# Fitting a helical minibinder to a Kineosporia GAF domain

This site on a GAF domain-containing protein from Kineosporia posed a mixed chemical problem. A binder had to cover exposed leucines, valines and a proline while accommodating the acidic and basic side chains around them. All structures and outcomes here were computed, and none was confirmed by experiment.

Target sequence: MCLRTAQRLNSPVALVSLVDEEGQALPGVFGLAEPWLTERWTPLTHSFCQHVVTSGAPFVVTNAHDDPLVAKNLAIMDLGVIAYAGVPLLSDGRVVGALCAIDHKPRVWTDEQVAELSVLSAEVSQQLGRLLRAN

Starting binder, 65 residues: MEEARERFRRLRRAAPLADPEQRRLFRRIAEALEREEDEEEIERAFERMRGFERLVDEFARRVGD

Predicted starting complex, target first:
Amino acid sequence: MCLRTAQRLNSPVALVSLVDEEGQALPGVFGLAEPWLTERWTPLTHSFCQHVVTSGAPFVVTNAHDDPLVAKNLAIMDLGVIAYAGVPLLSDGRVVGALCAIDHKPRVWTDEQVAELSVLSAEVSQQLGRLLRAN
Amino acid sequence: MEEARERFRRLRRAAPLADPEQRRLFRRIAEALEREEDEEEIERAFERMRGFERLVDEFARRVGD
Repeated sequence: MCLRTAQRLNSPVALVSLVDEEGQALPGVFGLAEPWLTERWTPLTHSFCQHVVTSGAPFVVTNAHDDPLVAKNLAIMDLGVIAYAGVPLLSDGRVVGALCAIDHKPRVWTDEQVAELSVLSAEVSQQLGRLLRAN
Repeated sequence: MEEARERFRRLRRAAPLADPEQRRLFRRIAEALEREEDEEEIERAFERMRGFERLVDEFARRVGD
């Protein structure tokens, strides 16, 4: 999923992120280096995806340095997050995380790109719903 | 103890999907791993989480690249 998302969005990074009050889990990762590939987890200090969960809506950032929600977020330095587009990931109608694309440089995300993220996120959400019903 | 830490990291990949009982078990495992004690308690907690472990493994296969 994450490689497919990165290819479709032409981005160096894509993540499937799950968020709760403890932190951000990364079951799907494309384009991050160590330690994140091994850890597959960050504290909330390193999560842009938490804002998708809080709002229940897409969160789209052209340049993280200019966005008041994330300008102090440690993902800028430690994960190289400068541009971000994230959309809700659902479980039983509840937002539990995000599918996102990330760039290491400023970029504008088009409405078509955000819509494509939403289609891919719906696929992940459907797969999750099937797994939860089967278990 | 190192095997337990690795298993915990795998389960943590979908920890936000855990129900309240599973979250309590996660916390107990994390605390026991930090103390480096109570290996039997850790193993019993993992056994109670086998259903969740299957979910995590399946989801990771579907979203992992």

In the starting model, the binder's first helix laid P16 and L17 against target L18, with R12 on target W41 and R13 on target R40. Its third helix brought L55, F59 and V63 to a hydrophobic patch that included target P27, L128 and L131. Each variant was built on the current lead, initially this design. Residues below belong to the binder unless labelled as the target's.

## The acidic rim

R9Q replaced a first-helix arginine that only grazed target E39. Due to this change, the predicted interaction was severely undermined. The binder could no longer be placed reliably, which so slight a contact did not explain.

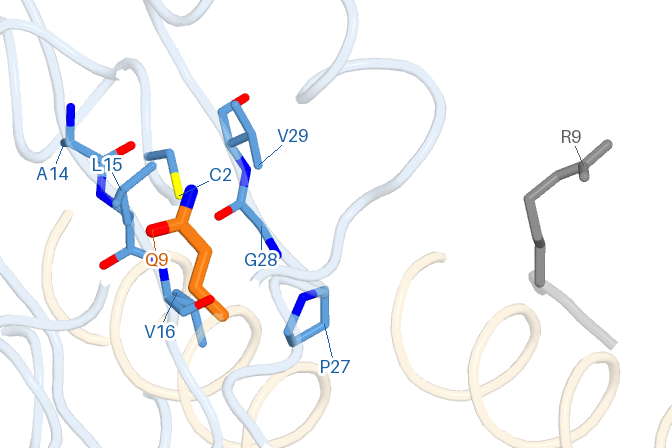
R9Q overlaid on the earlier pose near target V16, P27 and V29, with the old side chain gray, the new one orange and target residues blue. Each close-up shows one of several predicted models, with close polar atoms joined by dashes; the discussion ignores those that don't recur across predictions.

A30R changed a second-helix alanine that had no lasting contact with the target. Per the model, it probably boosted affinity, and this variant became the current lead. R30 formed a salt bridge with target E22, and R12 gained a hydrogen bond to the backbone of target E39. Arginine presumably supplied both the reach and the charge that alanine lacked.

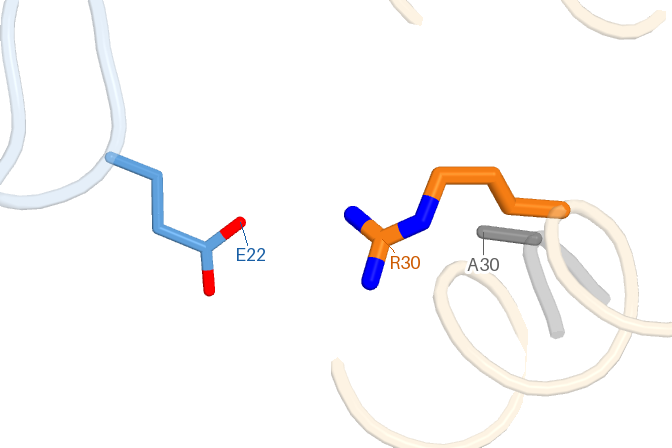
A30R with target E22.

## The hydrophobic patch

R13F and F59W came together. R13 had rested against target R40 despite their like charges, and F59 against target P27, V124, L128 and L131. With both changes built in, the binder was predicted to be a far looser partner. No dependable pose emerged. Tryptophan may have crowded the patch, but either change could have been responsible.

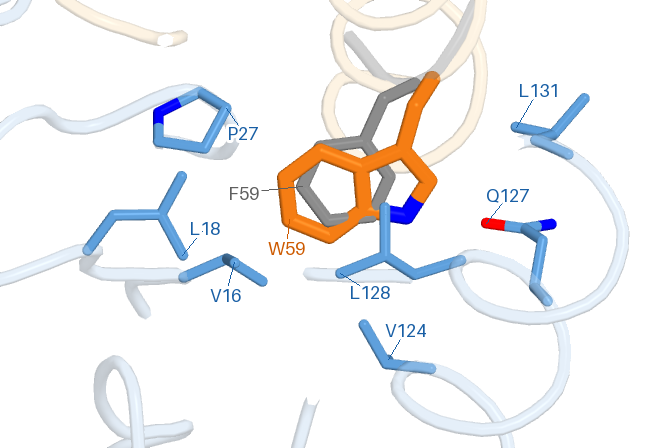
F59W among target P27, V124, L128 and L131.

L17S and F59E altered that same phenylalanine and a leucine lying on target L18 and L128. The pair was expected to lower affinity sharply. The binder's placement was again uncertain, plausibly because a hydroxyl and a carboxylate are costly to bury against hydrocarbon.

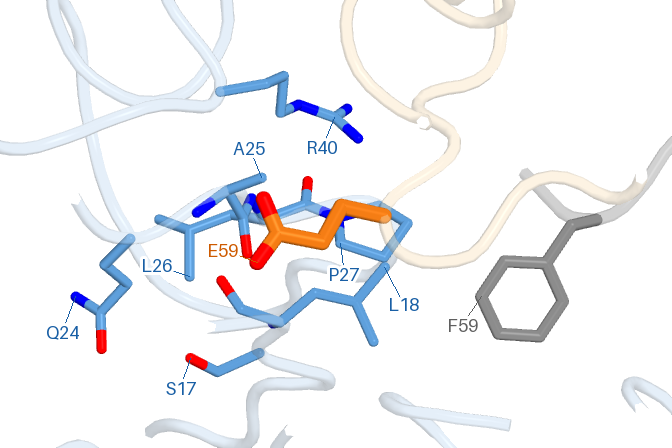
F59E overlaid on the earlier pose, with target L18, A25, P27 and R40.

## The flanking helix positions and tail

A14W and D65M replaced an alanine that brushed target L18 and A25, and the terminal aspartate, which brushed target V29. According to the prediction, this variant bound far worse than the current lead. W14 met target L18 and P27, and M65 made a backbone hydrogen bond with target M1, but R12 lost both its hydrogen bond and its salt bridge to target E39. The added bulk may have displaced the first helix.

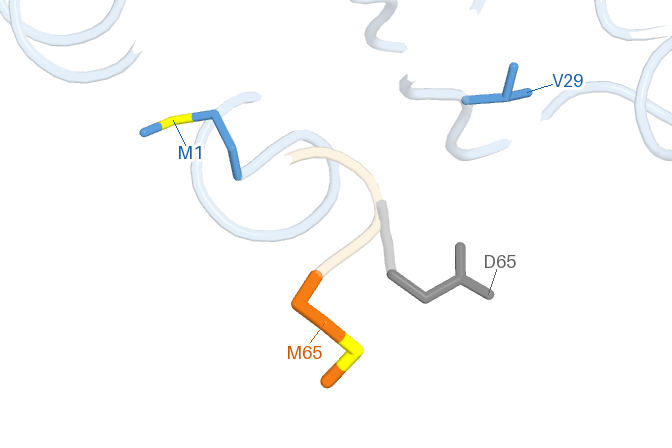
D65M with target M1 and V29.

R12Y and R62E removed two arginines. R12 had held target E39 and leaned on target W41, while R62 lay on target L131, near the positive target R130. Due to these changes, the modelled interaction was weakened. Y12 stayed on target W41 and hydrogen-bonded to target E22, while E62 made only glancing contacts. Losing the links to target E39 may have outweighed any relief of repulsion, although the two effects could not be separated.

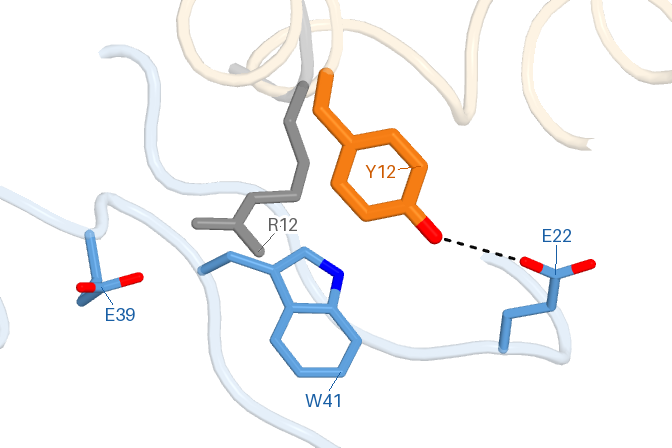
R12Y with target E22, E39 and W41.

R23N changed a second-helix arginine that formed salt bridges with target D20 and E21. Per the model, it probably lowered affinity. N23 made no steady contact, although V63 gained contacts with target C2 and G28. Short, neutral asparagine apparently could not stand in for a long cation beside this acidic stretch.

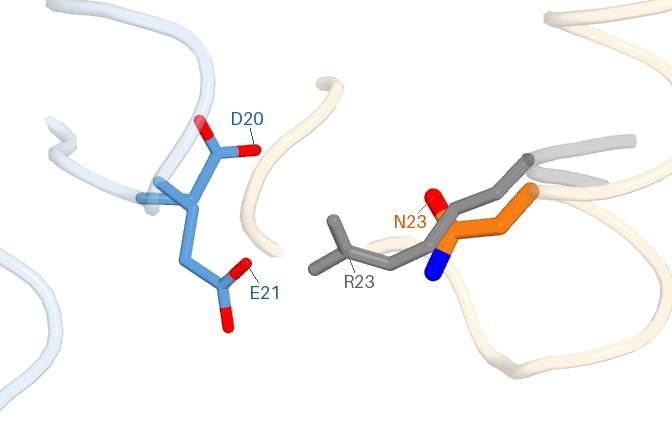
R23N with target D20 and E21.

## Around target L18 and P27

R12L and L17F replaced the arginine on target E39 and W41 and the leucine on target L18 and L128. With both introduced, the binder was computed to be a much looser partner. It had no trustworthy pose. Lost polar bonds, crowding by the new ring, or both could have been the cause.

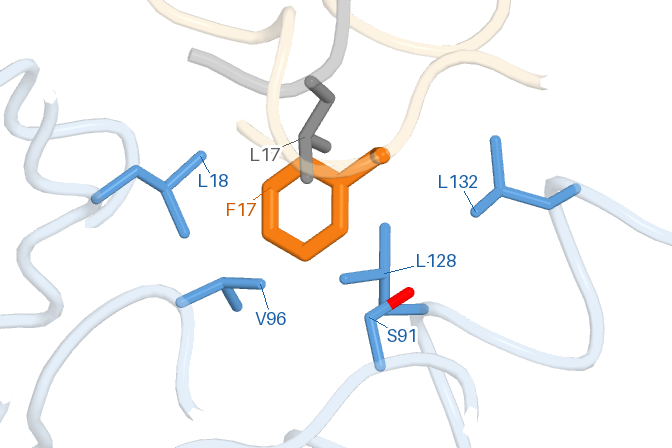
L17F with target L18, V96, L128 and L132.

F59L exchanged the ring lying on target P27, V124, L128 and L131 for a branched aliphatic chain. It was expected to raise affinity and joined A30R in the current lead. L59 retained only target P27 and L131, and a few contacts elsewhere disappeared, including R27's salt bridge to target E22. However, R62 now hydrogen-bonded to target Q127, and V63 moved onto target V124 and Q127. A smaller hydrophobe may have let the third helix settle more comfortably.

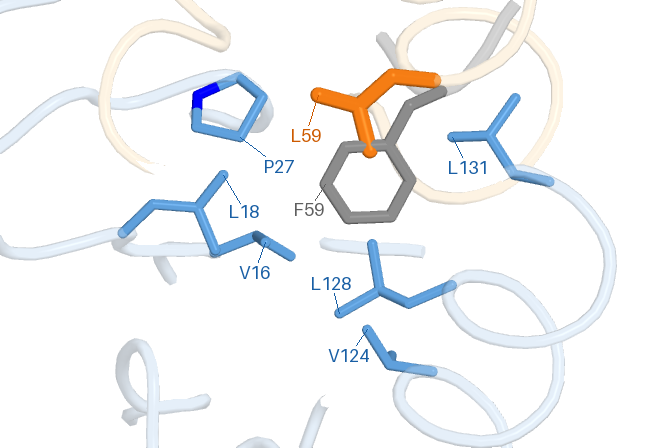
F59L among target P27, V124, L128 and L131.

A14F and L59F enlarged the alanine grazing target L18 and the leucine on target P27 and L131. According to the prediction, this variant bound far worse than the current lead. F14 reached target P27, F59 lay on target L128 and L131, and the tail lost backbone hydrogen bonds to target M1 and C2. Together, the rings may have shifted the binder enough to loosen its tail.

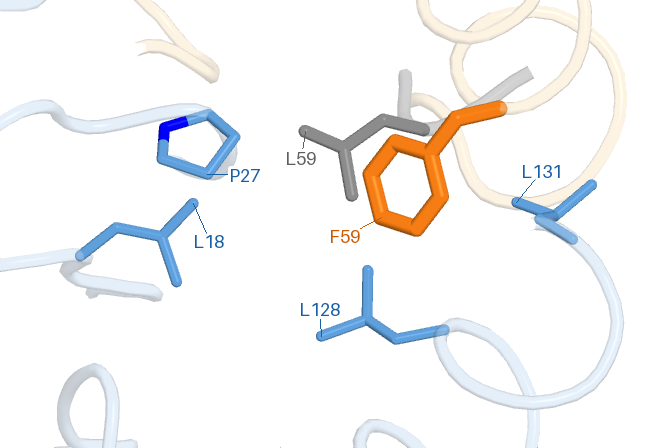
L59F with target L18, P27, L128 and L131.

E47R, at a third-helix position without steady target contact, was next paired with the same L59F reversal. Due to the pair, the predicted interaction was undermined. F59 recovered its original contacts, but R62 and V63 let go of target Q127. This mirrored the F59L result, suggesting that the ring was the likelier cause.

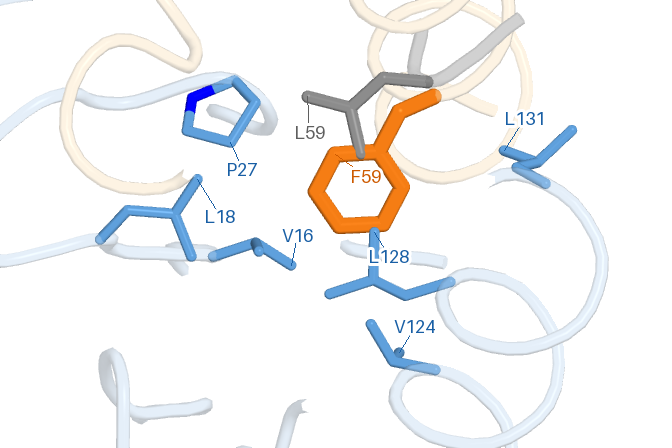
L59F among target V16, P27, V124, L128 and L131.

A14F was then made alone, at the alanine beside target L18. Per the model, it probably reduced affinity. F14 took up target P27 while L59 lost it, and G64 lost its backbone bond to target C2. The ring seemed to compete for surface that the third helix already covered.

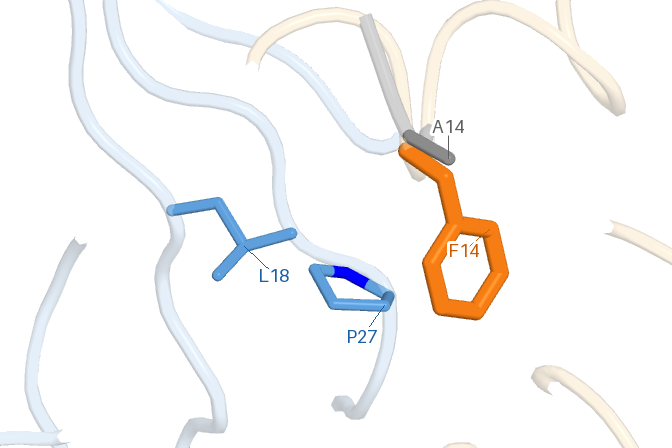
A14F with target L18 and P27.

## Target R40 and the chain ends

R13N removed the positive side chain lying against target R40. With asparagine there, the binder was predicted to be a far looser partner. N13 only skimmed target L18, R40 and the stretch from A25 to P27. Arginine's long side chain may have contributed more in fit than it cost in repulsion.

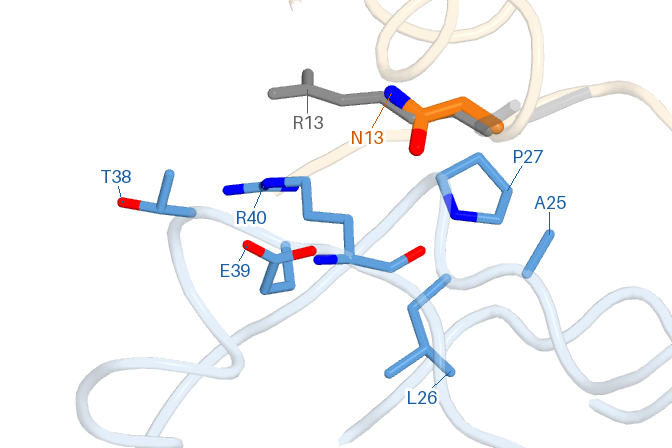
R13N with target A25, P27, E39 and R40.

D65E lengthened the terminal residue by one methylene. In the current lead, D65 made backbone hydrogen bonds with target C2 and L3, touched target V29 and bonded to its backbone, and formed a salt bridge with target R40. The change was expected to lower affinity. E65 made only a backbone bond to target M1, suggesting that this network depended on side-chain length as well as charge.

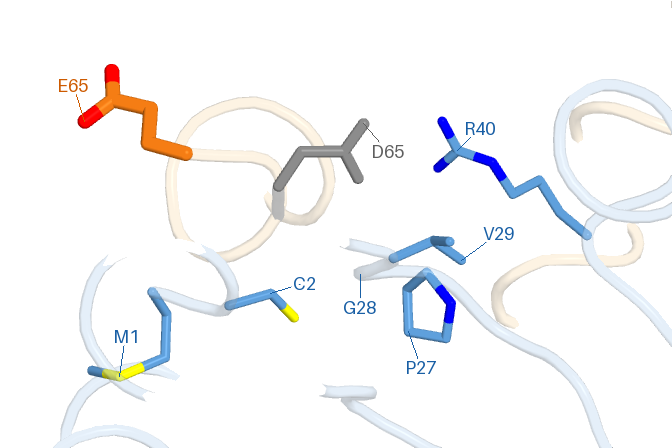
D65E with target M1, C2, V29 and R40.

## The outer surface and the interface margin

R35G replaced a second-helix arginine that did not steadily engage the target. According to the prediction, this variant bound about as well as the current lead, and it was not carried forward. G35 made no steady contact either, consistent with a position outside the interface.

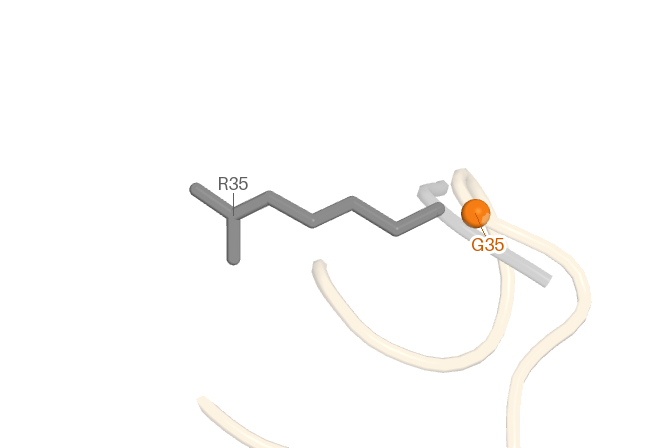
R35G, with no target residue near enough to draw.

A4F and A60Q changed alanines in the first and third helices, neither in regular contact with the target. Due to the pair, the modelled interaction was reinforced, and both entered the current lead. Q60 rested on target P27 and hydrogen-bonded to its backbone, while F4 found no partner. Glutamine's amide offered a plausible explanation, but neither change was tested alone.

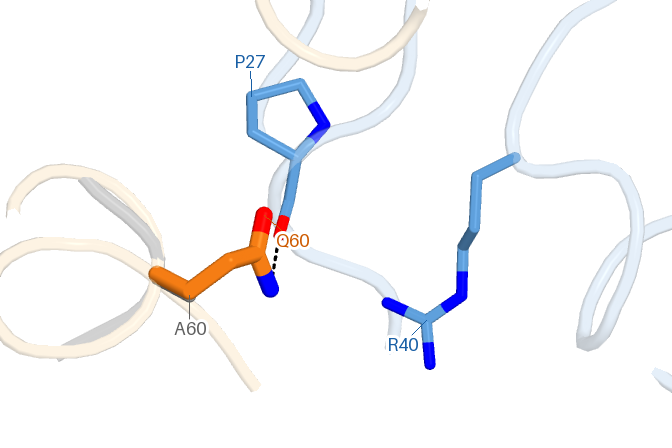
A60Q with target P27 and R40.

## The first helix's contact face

R13H put an imidazole in place of the arginine alongside target R40. Per the model, it probably lowered affinity greatly. H13 still touched target R40, but R12 and Q60 lost their hydrogen bonds to the target backbone. Arginine's length and shape may have helped keep those groups aligned.

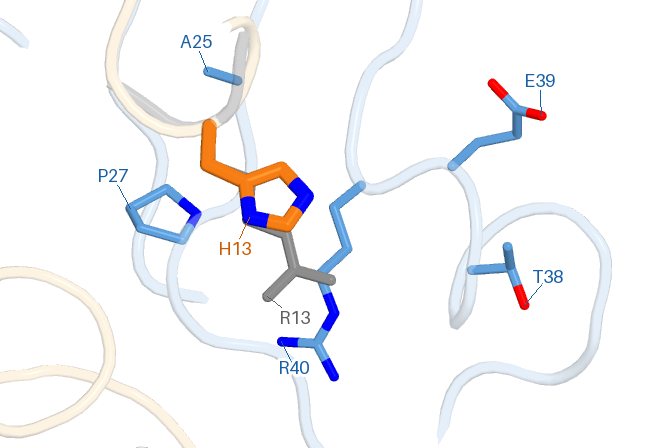
R13H with target P27, E39 and R40.

A14F was tried in the new background, where the alanine still just reached target L18. It was expected to lower affinity steeply. F14 again occupied target P27, L59 lost that contact, and L55 and E58 came off target L131. The ring probably wedged the third helix away.

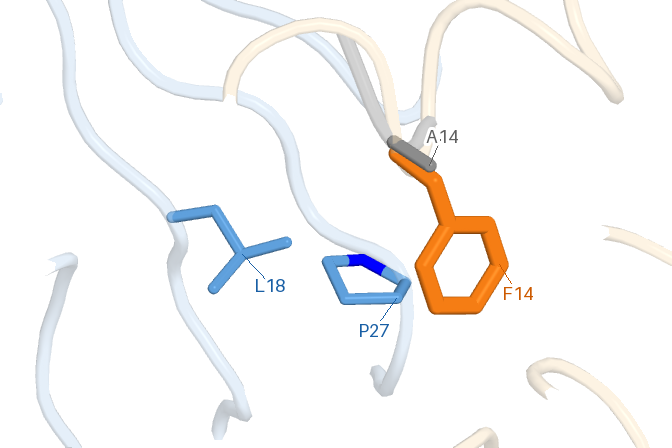
A14F beside target L18 and P27.

## The assembled interface

The best design carried A4F, A30R, F59L and A60Q. It was predicted to bind far better than the starting binder, with a confidently modelled interface.

Final sequence: MEEFRERFRRLRRAAPLADPEQRRLFRRIREALEREEDEEEIERAFERMRGFERLVDELQRRVGD

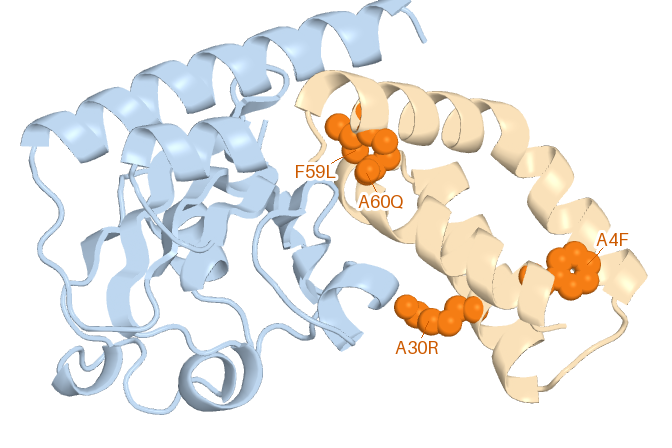
The final complex, with the target pale blue, the binder pale orange and the side chains that differ from the start as orange spheres.

The predictions favored a compact hydrophobic center, with P16 and L17 on target L18, and L55, L59 and V63 along the target's last helix. Leucine was preferred to phenylalanine at 59. Around that center they favored long, positive side chains: R12 for target E39, R23 for target D20 and R30 for target E22. Glutamine at 60 could reach the backbone of target P27, although its benefit was seen only alongside F4, and aspartate at 65 tied the tail to the target's N-terminus and R40 better than glutamate did.

The predictions argued against aromatic bulk at 14, against making 17 and 59 polar together, and against replacing R9 or R13, even though one made little contact and the other sat beside a like charge.